# A nanobody against an XRE family transcriptional regulator

The target is an XRE family transcriptional regulator from the Terrabacteria group, possibly a single domain of it.

Target sequence: MVGDVEVDGERLRRLRRERALSQQGLKRIAGVAQSTISELESGKRSAKLRTVRILAEALGVEPKELMKQTRARSSQASRRGTAAEG

Starting nanobody, numbered sequentially like the target: QVQLVESGGGLVQAGGSLRLSCAASGFPFSELIFHWYRQAPGKEREWVAAINVPGGLTHYADSVKGRFTISRDNAKNTVYLQMNSLKPEDTAVYYCNVGKIYSDSGYRRYWGQGTQVTVSS

Folding the sequences together gives this model.
Amino acid sequence: MVGDVEVDGERLRRLRRERALSQQGLKRIAGVAQSTISELESGKRSAKLRTVRILAEALGVEPKELMKQTRARSSQASRRGTAAEG
Amino acid sequence: QVQLVESGGGLVQAGGSLRLSCAASGFPFSELIFHWYRQAPGKEREWVAAINVPGGLTHYADSVKGRFTISRDNAKNTVYLQMNSLKPEDTAVYYCNVGKIYSDSGYRRYWGQGTQVTVSS
């Protein structure tokens, strides 16, 4: 599946709360359904890369800050998929 | 080329006001979500406020709610941060910040050089 990524749900929740946003508030800013935000925060689903970028723009962070860090971060940089910037 | 330039900082007495400006150039201004951050000496950078693209939806850190107002002027490609009822705790370098999506694989955040705000008691 193109663009699917694992989201760090705890970090998404923390960043949202640090910005004084409810899930409904983040929905209004990002245009992402509240149920999607809830499911991402609780770890019940992955997200399209486009969705992660939209949330990152709304929160003012790099997309990689919303992605789960894998144990093989140094070894997985050469795989296909996401080109991280910043 | 995207460029962000903050201005309007300075020294002000507690209880006073300042208006910061962030002039943006090099890409479609009206499509961007703008954020203000601040960093006090010896502290981590702190998110302050943001303004969204459609209709100018805004949100603020709890520490500045009711005192700070973010706004934008699309004709001048400028974002503002009106800071009222300033406190010494607001002393920091203030940065504006924006992200831009280049492709499905590309994304970059841009930062200005910052403008110093000093609030004396």

All structures and outcomes here were computed with a structural model and remain unverified by experiment.

## CDR3 and the neighbouring loops

Variant N52D+G106S+R109L behaved as an improved binder in the prediction and became the reference. In CDR3, Leu109 kept the arginine's packing against target Gly60, Val61 and Glu62 but lost its hydrogen bond to the Gly60 backbone. In CDR2, Asp52 gave up a hydrogen bond to the target's Ile29 backbone, while Ser106 remained marginal. Meanwhile, binder His35, Tyr37 and Asn97 gained bonds to the backbone of target Ala58, Leu59 and Gly60, respectively. Closer seating on this stretch may explain the gain, though no single edit can be credited.

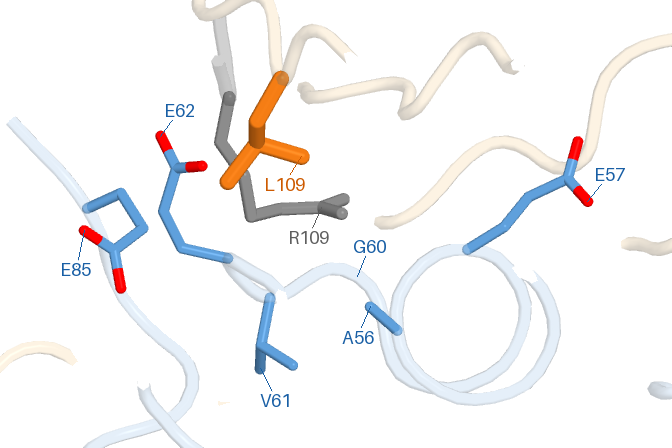
R109L beside target Gly60, Val61 and Glu62, with the old side chain gray, the new one orange and target residues blue. In every panel, a dashed line is a polar contact in that particular model; the description keeps to bonds found in a majority of the models.

After I33V+H59N, the binder was predicted to hold the target more loosely than the reference did. The shorter Val33 in CDR1 lay against target Ile29 instead of Glu57. In CDR2, Asn59 bonded to the target's Arg19 backbone and still touched Leu21, but lost the histidine's packing on Arg19 and Ile29. The new hydrogen bond apparently did not repay the lost surface.

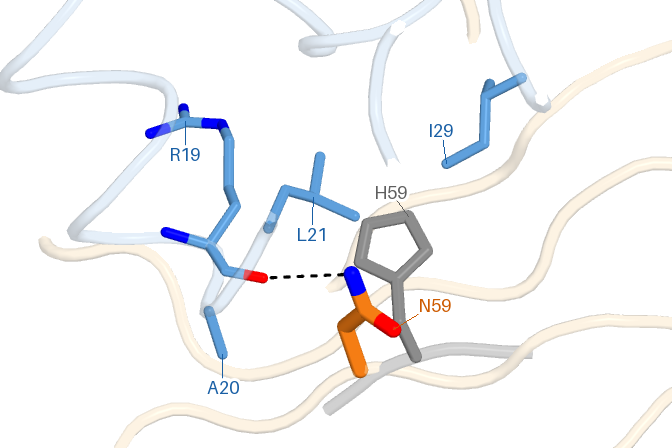
H59N with target Arg19, Ala20, Leu21 and Ile29.

With I33A+L109M, predicted affinity fell sharply. Ala33 no longer reached target Glu57, whereas Met109 covered the same residues as the leucine. Binder Tyr37 and Asn97 also lost their bonds to the target backbone at Leu59 and Gly60, and Tyr107 left target Ala56. Removing bulk at binder position 33 may have loosened the surrounding interface.

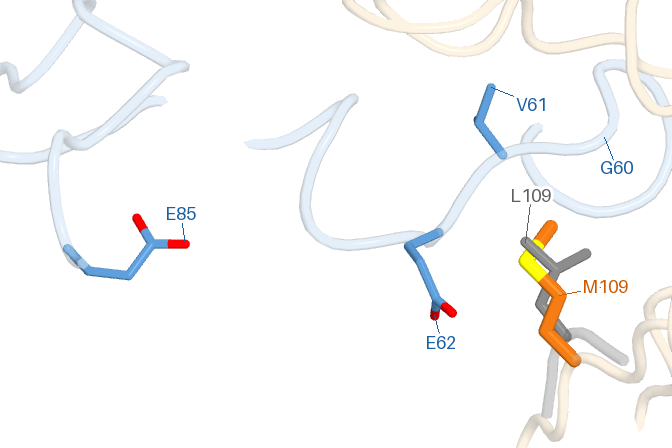
L109M near target Gly60, Val61 and Glu62.

Carrying G99F+S106G+Y107D, the binder formed a much weaker predicted interaction, and the model could not place it reliably. Its Tyr107 had spanned target Arg53, Ala56, Glu57 and Pro63 and bonded to the Val61 backbone. Aspartate would remove that broad ring and bring negative charge near target Glu57. Phenylalanine also added considerable bulk at binder position 99, where glycine had only grazed the same glutamate.

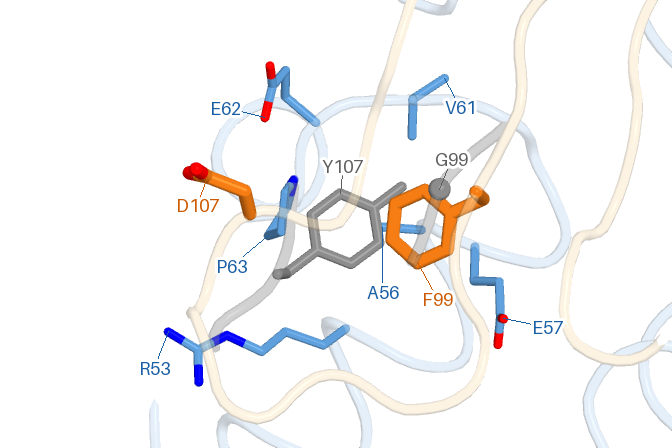
Y107D and G99F, laid onto the earlier pose, near target Arg53, Ala56, Glu57 and Pro63.

The computed verdict on N97I+I101L+L109I, all in CDR3, was a large loss. Ile97 dropped the hydrogen bond to the target's Gly60 backbone and made no lasting contact instead. Leu101 kept target Arg53 and Ile54 but lost Glu57, and Ile109 came off Gly60. Binder His35 and Tyr37 each lost a bond to the target backbone, although Ser105 newly touched target Arg50. Leucine and isoleucine differ only in branching, so shape may matter here as much as hydrophobicity.

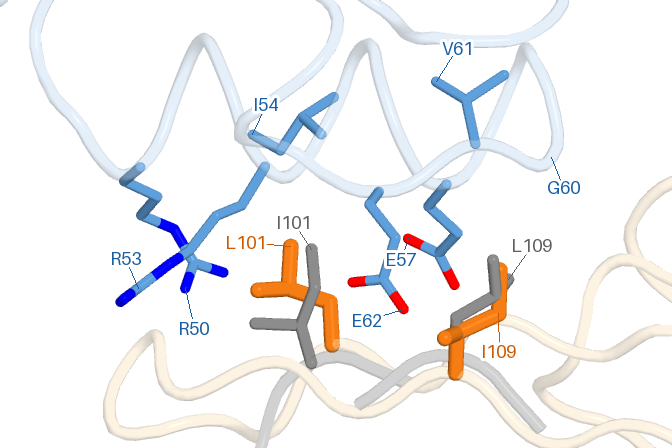
I101L and L109I with target Arg53, Ile54, Glu57 and Gly60 to Glu62.

Variant N97L+S105G was modelled as a better binder and became the reference. Leu97 also gave up the bond to target Gly60, but unlike isoleucine it packed against that residue, whose lack of a side chain leaves the backbone accessible. Gly105 preserved the hydrogen bond from the binder's backbone to target Arg53. Binder His35 and Tyr37 again lost their bonds to target Ala58 and Leu59, and Leu109 left Gly60, so these contacts were evidently dispensable. Either the new packing or a more flexible loop could have helped.

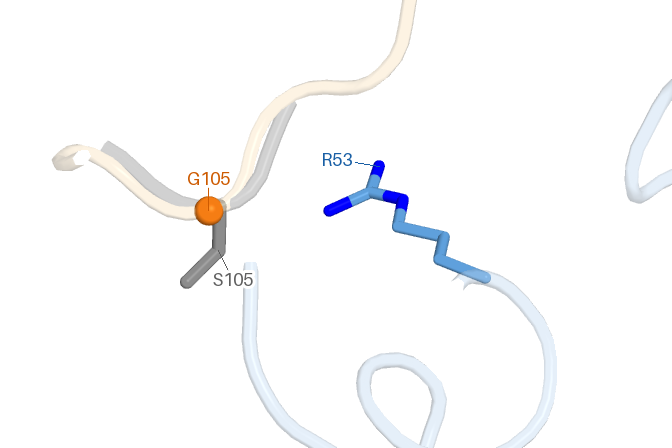
S105G beside target Arg53.

## The contacts along the target's Arg53 helix

After D52P+I101P+Y107N, the binder was expected to hold on far more loosely, and no credible pose emerged. Asp52 had been peripheral, but binder Ile101 had covered target Arg53, Ile54 and Glu57, with Tyr107 alongside it on the same helix. Both of those side chains became smaller, and the two prolines may also have distorted CDR2 and CDR3.

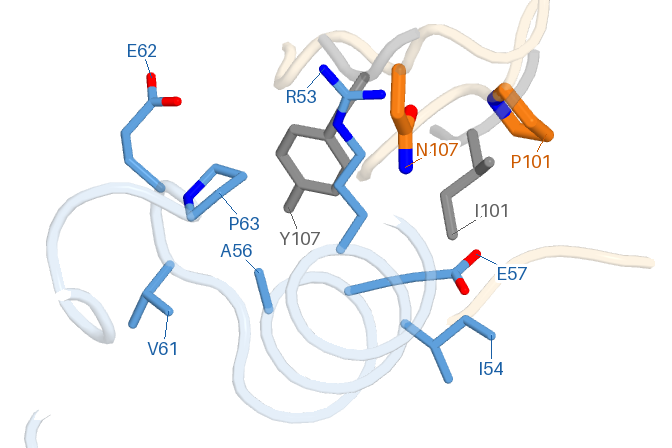
Y107N and I101P, laid onto the earlier pose, near target Arg53, Ile54, Glu57 and Pro63.

Predicted affinity worsened with Y107F+R108G. Phe107 retained the ring's packing on target Arg53, Ala56, Glu57 and Pro63, but the hydrogen bond to the Val61 backbone disappeared. Binder position 108 had no stable contact before or after. The cost could have come from the missing bond or from a glycine loosening CDR3.

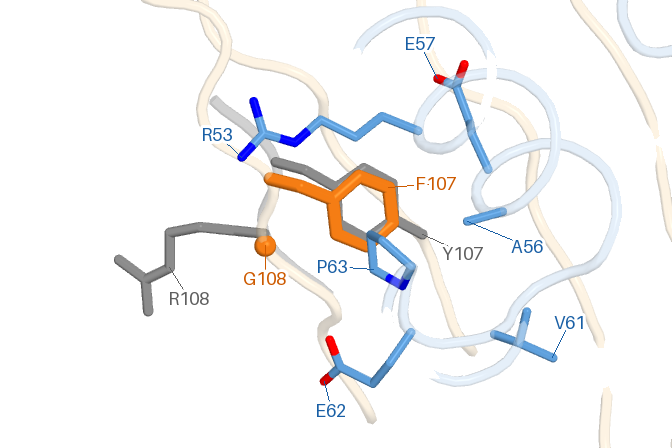
Y107F and R108G, with target Arg53, Ala56, Glu57, Val61 and Pro63.

Carrying V53G+H59W+Y107F, the binder formed a stronger predicted interaction, and this variant became the reference. Phe107 again kept its packing without the bond to target Val61, so the tyrosine hydroxyl was not essential. In CDR2, Trp59 rested on target Leu21 and Ile29 and gave up the histidine's contact with Arg19. A large indole plausibly suits those two hydrophobic side chains. However, Gly53, though away from the target, could have helped by changing the binder's loop.

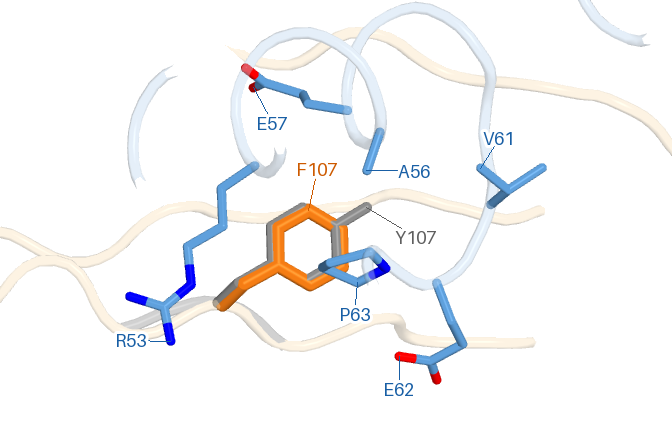
Y107F against target Arg53, Ala56, Glu57 and Pro63.

## The rim near target Arg28 and Glu57

For L32F+L57R+L109K, the prediction was a large loss, with no dependable pose. Binder Leu57 in CDR2 had leaned on target Arg28, so arginine there would bring like charges together. Lys109 might have paired with target Glu62, but it replaced a leucine that packed on both Val61 and Glu62. Binder Leu32 in CDR1 had hardly reached the target, which left the effect of phenylalanine unclear.

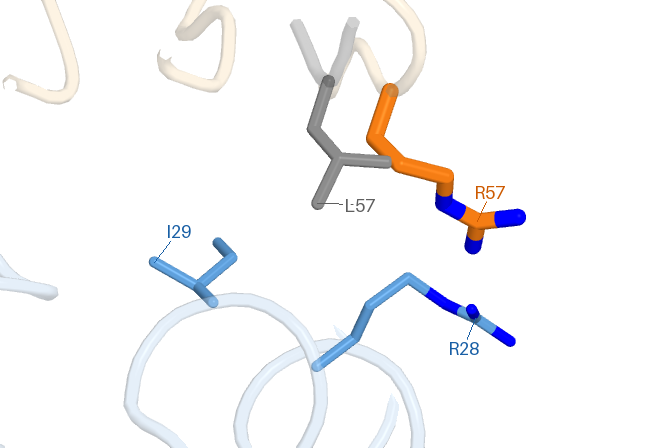
L57R near target Arg28 and Ile29.

Variant L57F+S106N+F107I behaved as a severely compromised binder in the model, which found no convincing placement. Binder Leu57 had touched only target Arg28, and Ser106 had merely brushed Arg53. The likeliest cause was therefore at binder position 107, where a compact, branched isoleucine would struggle to span the target from Arg53 to Pro63 as the ring had.

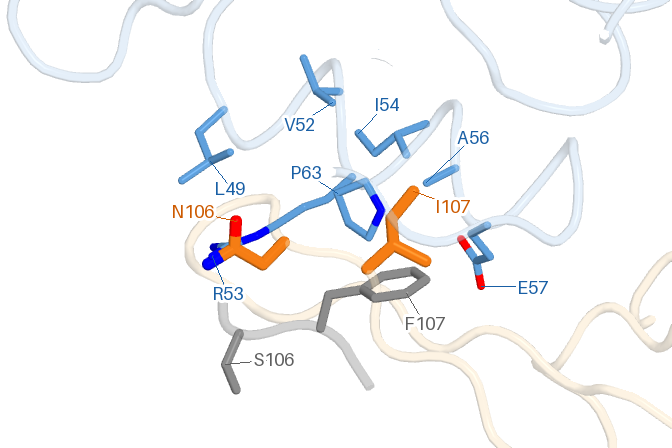
F107I and S106N, laid onto the earlier pose, near target Arg53, Ala56, Glu57 and Pro63.

After L32Y+L57Y, the binder was predicted to hold on about as tightly as the reference, which was retained. Tyr32 stayed at the fringe of target Glu57. Tyr57 kept the contact with target Arg28 and extended it to Ile29, without a net benefit. Both binder positions thus accepted a ring, suggesting that the earlier phenylalanines there were not the main problem.

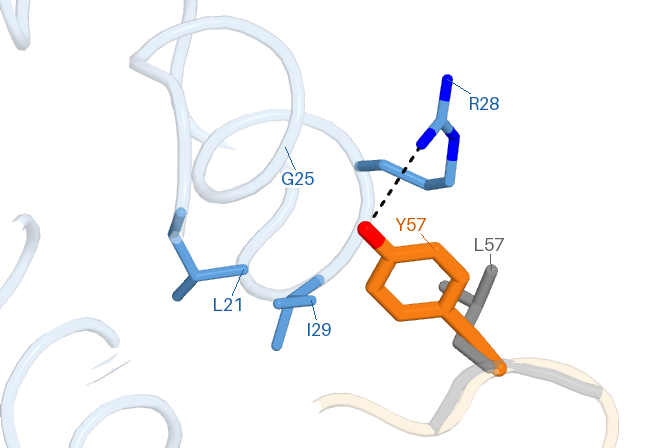
L57Y with target Leu21, Gly25, Arg28 and Ile29.

## The binder face over target Ile29 and Arg53 to Pro63

With I33W+L97Y+I101Q, computed affinity dropped steeply and the pose became uncertain. In the reference, binder Ile33 sat against target Ala58 and Leu97 against Gly60. Such small target residues allow a close approach, probably leaving little room for two large rings. Gln101 also put a polar group where isoleucine had packed on target Arg53, Ile54 and Glu57.

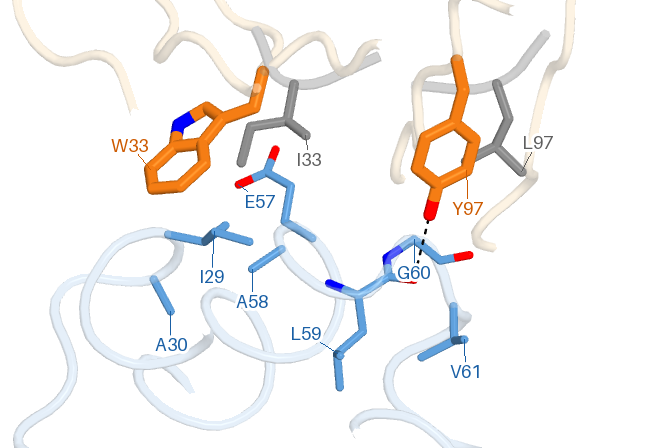
I33W and L97Y near target Ile29 and Glu57 to Val61.

Carrying I33H+G99K+L109H, the binder had a far weaker predicted interaction and no trustworthy pose. Polar rings replaced the aliphatic side chains that had met target Ala58, Val61 and Glu62. Lys99 offered a charge complementary to nearby target Glu57, but a long side chain may not fit where the binder had glycine.

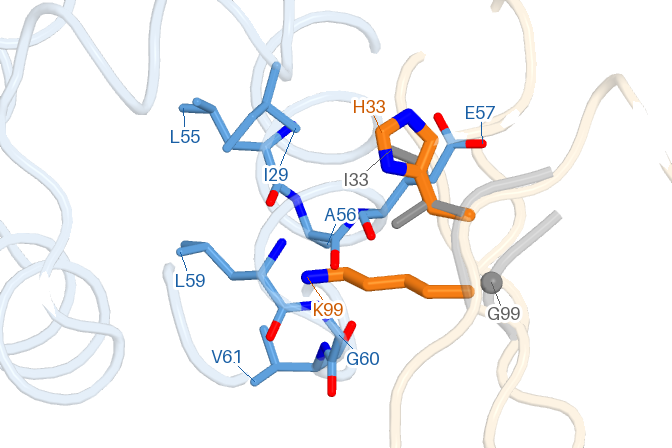
I33H and G99K, laid onto the earlier pose, near target Ile29, Glu57 and Gly60.

The modelled verdict on H35N+G99T+L109Y was a heavy loss, again without a reliable pose. Binder His35 in CDR1 had bonded to the backbone of target Glu57 and Gly60 while packing on Leu59 and Gly60. Asparagine can form hydrogen bonds too, but may lack the reach and shape to do both jobs. Added bulk at binder positions 99 and 109 could equally have contributed.

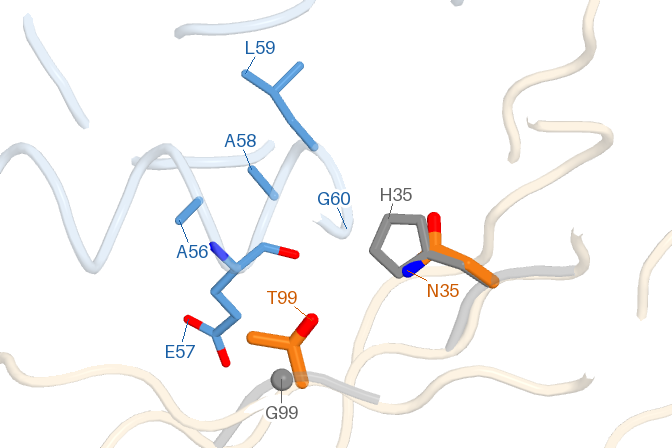
H35N and G99T, laid onto the earlier pose, beside target Ala56 to Gly60.

Variant W59M+G99K was predicted to be a much poorer binder and could not be placed with confidence. Methionine is hydrophobic but lacks the flat surface that binder Trp59 had presented to target Leu21 and Ile29. Lys99 once more filled the glycine position near target Glu57, so the two effects could not be separated.

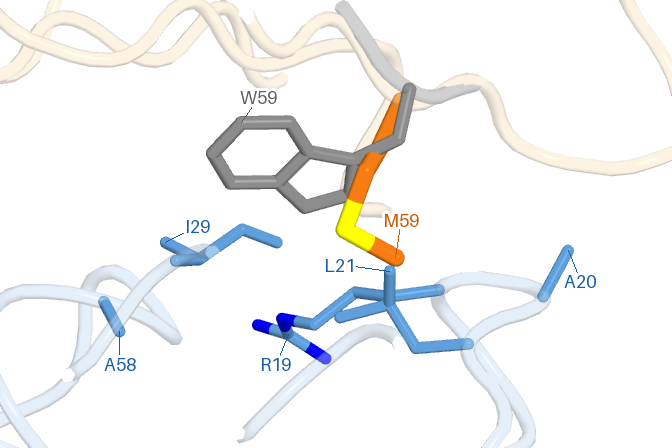
W59M, laid onto the earlier pose, near target Arg19, Leu21 and Ile29.

After I33V+I101L+G105L, the binder's predicted hold was looser than the reference's. Val33 lost the packing on target Ala58 and only skimmed Glu57. Leu101 kept target Arg53 but lost Ile54 and Glu57. Leu105 preserved its backbone bond to target Arg53, which points to the two isoleucine replacements as the more likely cause.

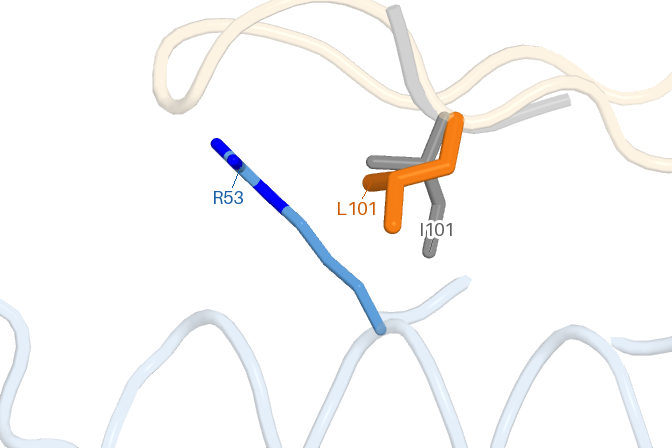
I101L beside target Arg53, with the old binder laid onto the new pose.

With G99A+F107L, expected affinity fell a long way and the binder shifted on the target. Neither new residue made a persistent contact, so the packing of binder Phe107 on target Arg53, Ala56, Glu57 and Pro63 was gone. Leucine may be too small to replace the ring, and even a methyl group at binder position 99 may disturb the fit.

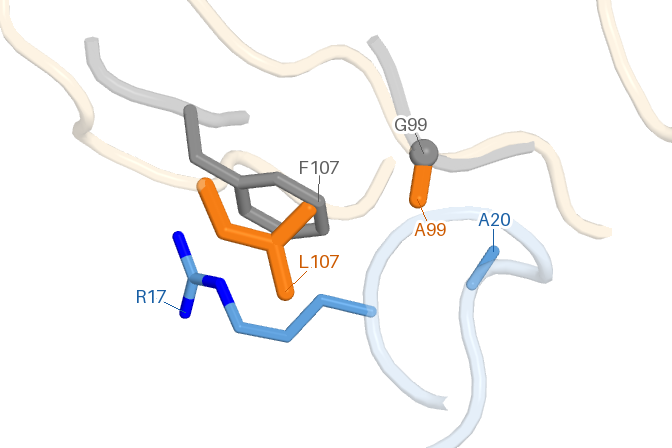
F107L and G99A, with the old binder laid onto the new pose and target Arg17 and Ala20 drawn.

## The resulting interface

The best design overall was the reference established by V53G+H59W+Y107F, which also carried N52D+G106S+R109L and N97L+S105G. It was predicted to bind far better than the starting nanobody, with a confidently modelled interface.

Final sequence: QVQLVESGGGLVQAGGSLRLSCAASGFPFSELIFHWYRQAPGKEREWVAAIDGPGGLTWYADSVKGRFTISRDNAKNTVYLQMNSLKPEDTAVYYCLVGKIYSDGSFRLYWGQGTQVTVSS

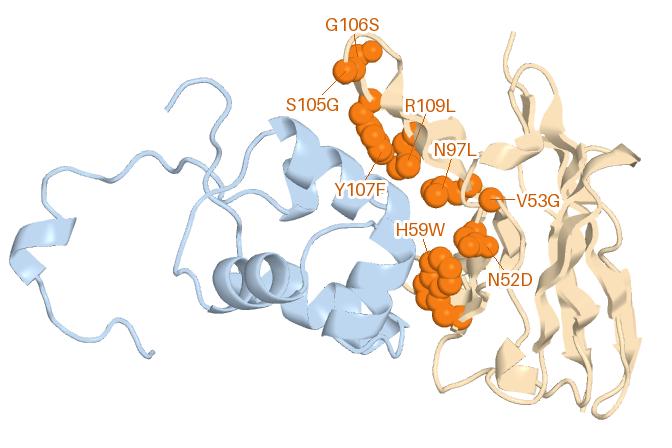
The final complex, with the target pale blue, the binder pale orange and side chains that differ from the start as orange spheres.

The predictions favored a binder that fits closely around the target's helix and loop from Arg53 to Pro63. Binder His35 and framework Tyr37 supplied hydrogen bonds to the backbone there, while Tyr37 and Trp47 also engaged target Arg19. Around them, the preferred binder side chains were aliphatic: Ile33 on target Ala58, Leu97 on Gly60, Ile101 on Arg53, Ile54 and Glu57, and Leu109 on Val61 and Glu62.

Aromatic rings were favored at two binder positions: phenylalanine or tyrosine at 107, spanning target Arg53 to Pro63, and tryptophan at 59, over target Leu21 and Ile29. Binder positions 32 and 57 tolerated tyrosine, and position 105 bonded to target Arg53 through its backbone with every side chain tried.

The predictions argued against removing the ring at binder position 107, putting any side chain on Gly99, replacing Ile33 or Ile101 even conservatively, or crowding target Ala58 and Gly60 with large rings. Because every variant combined edits, these preferences are inferences from recurring patterns, and none was tested in isolation.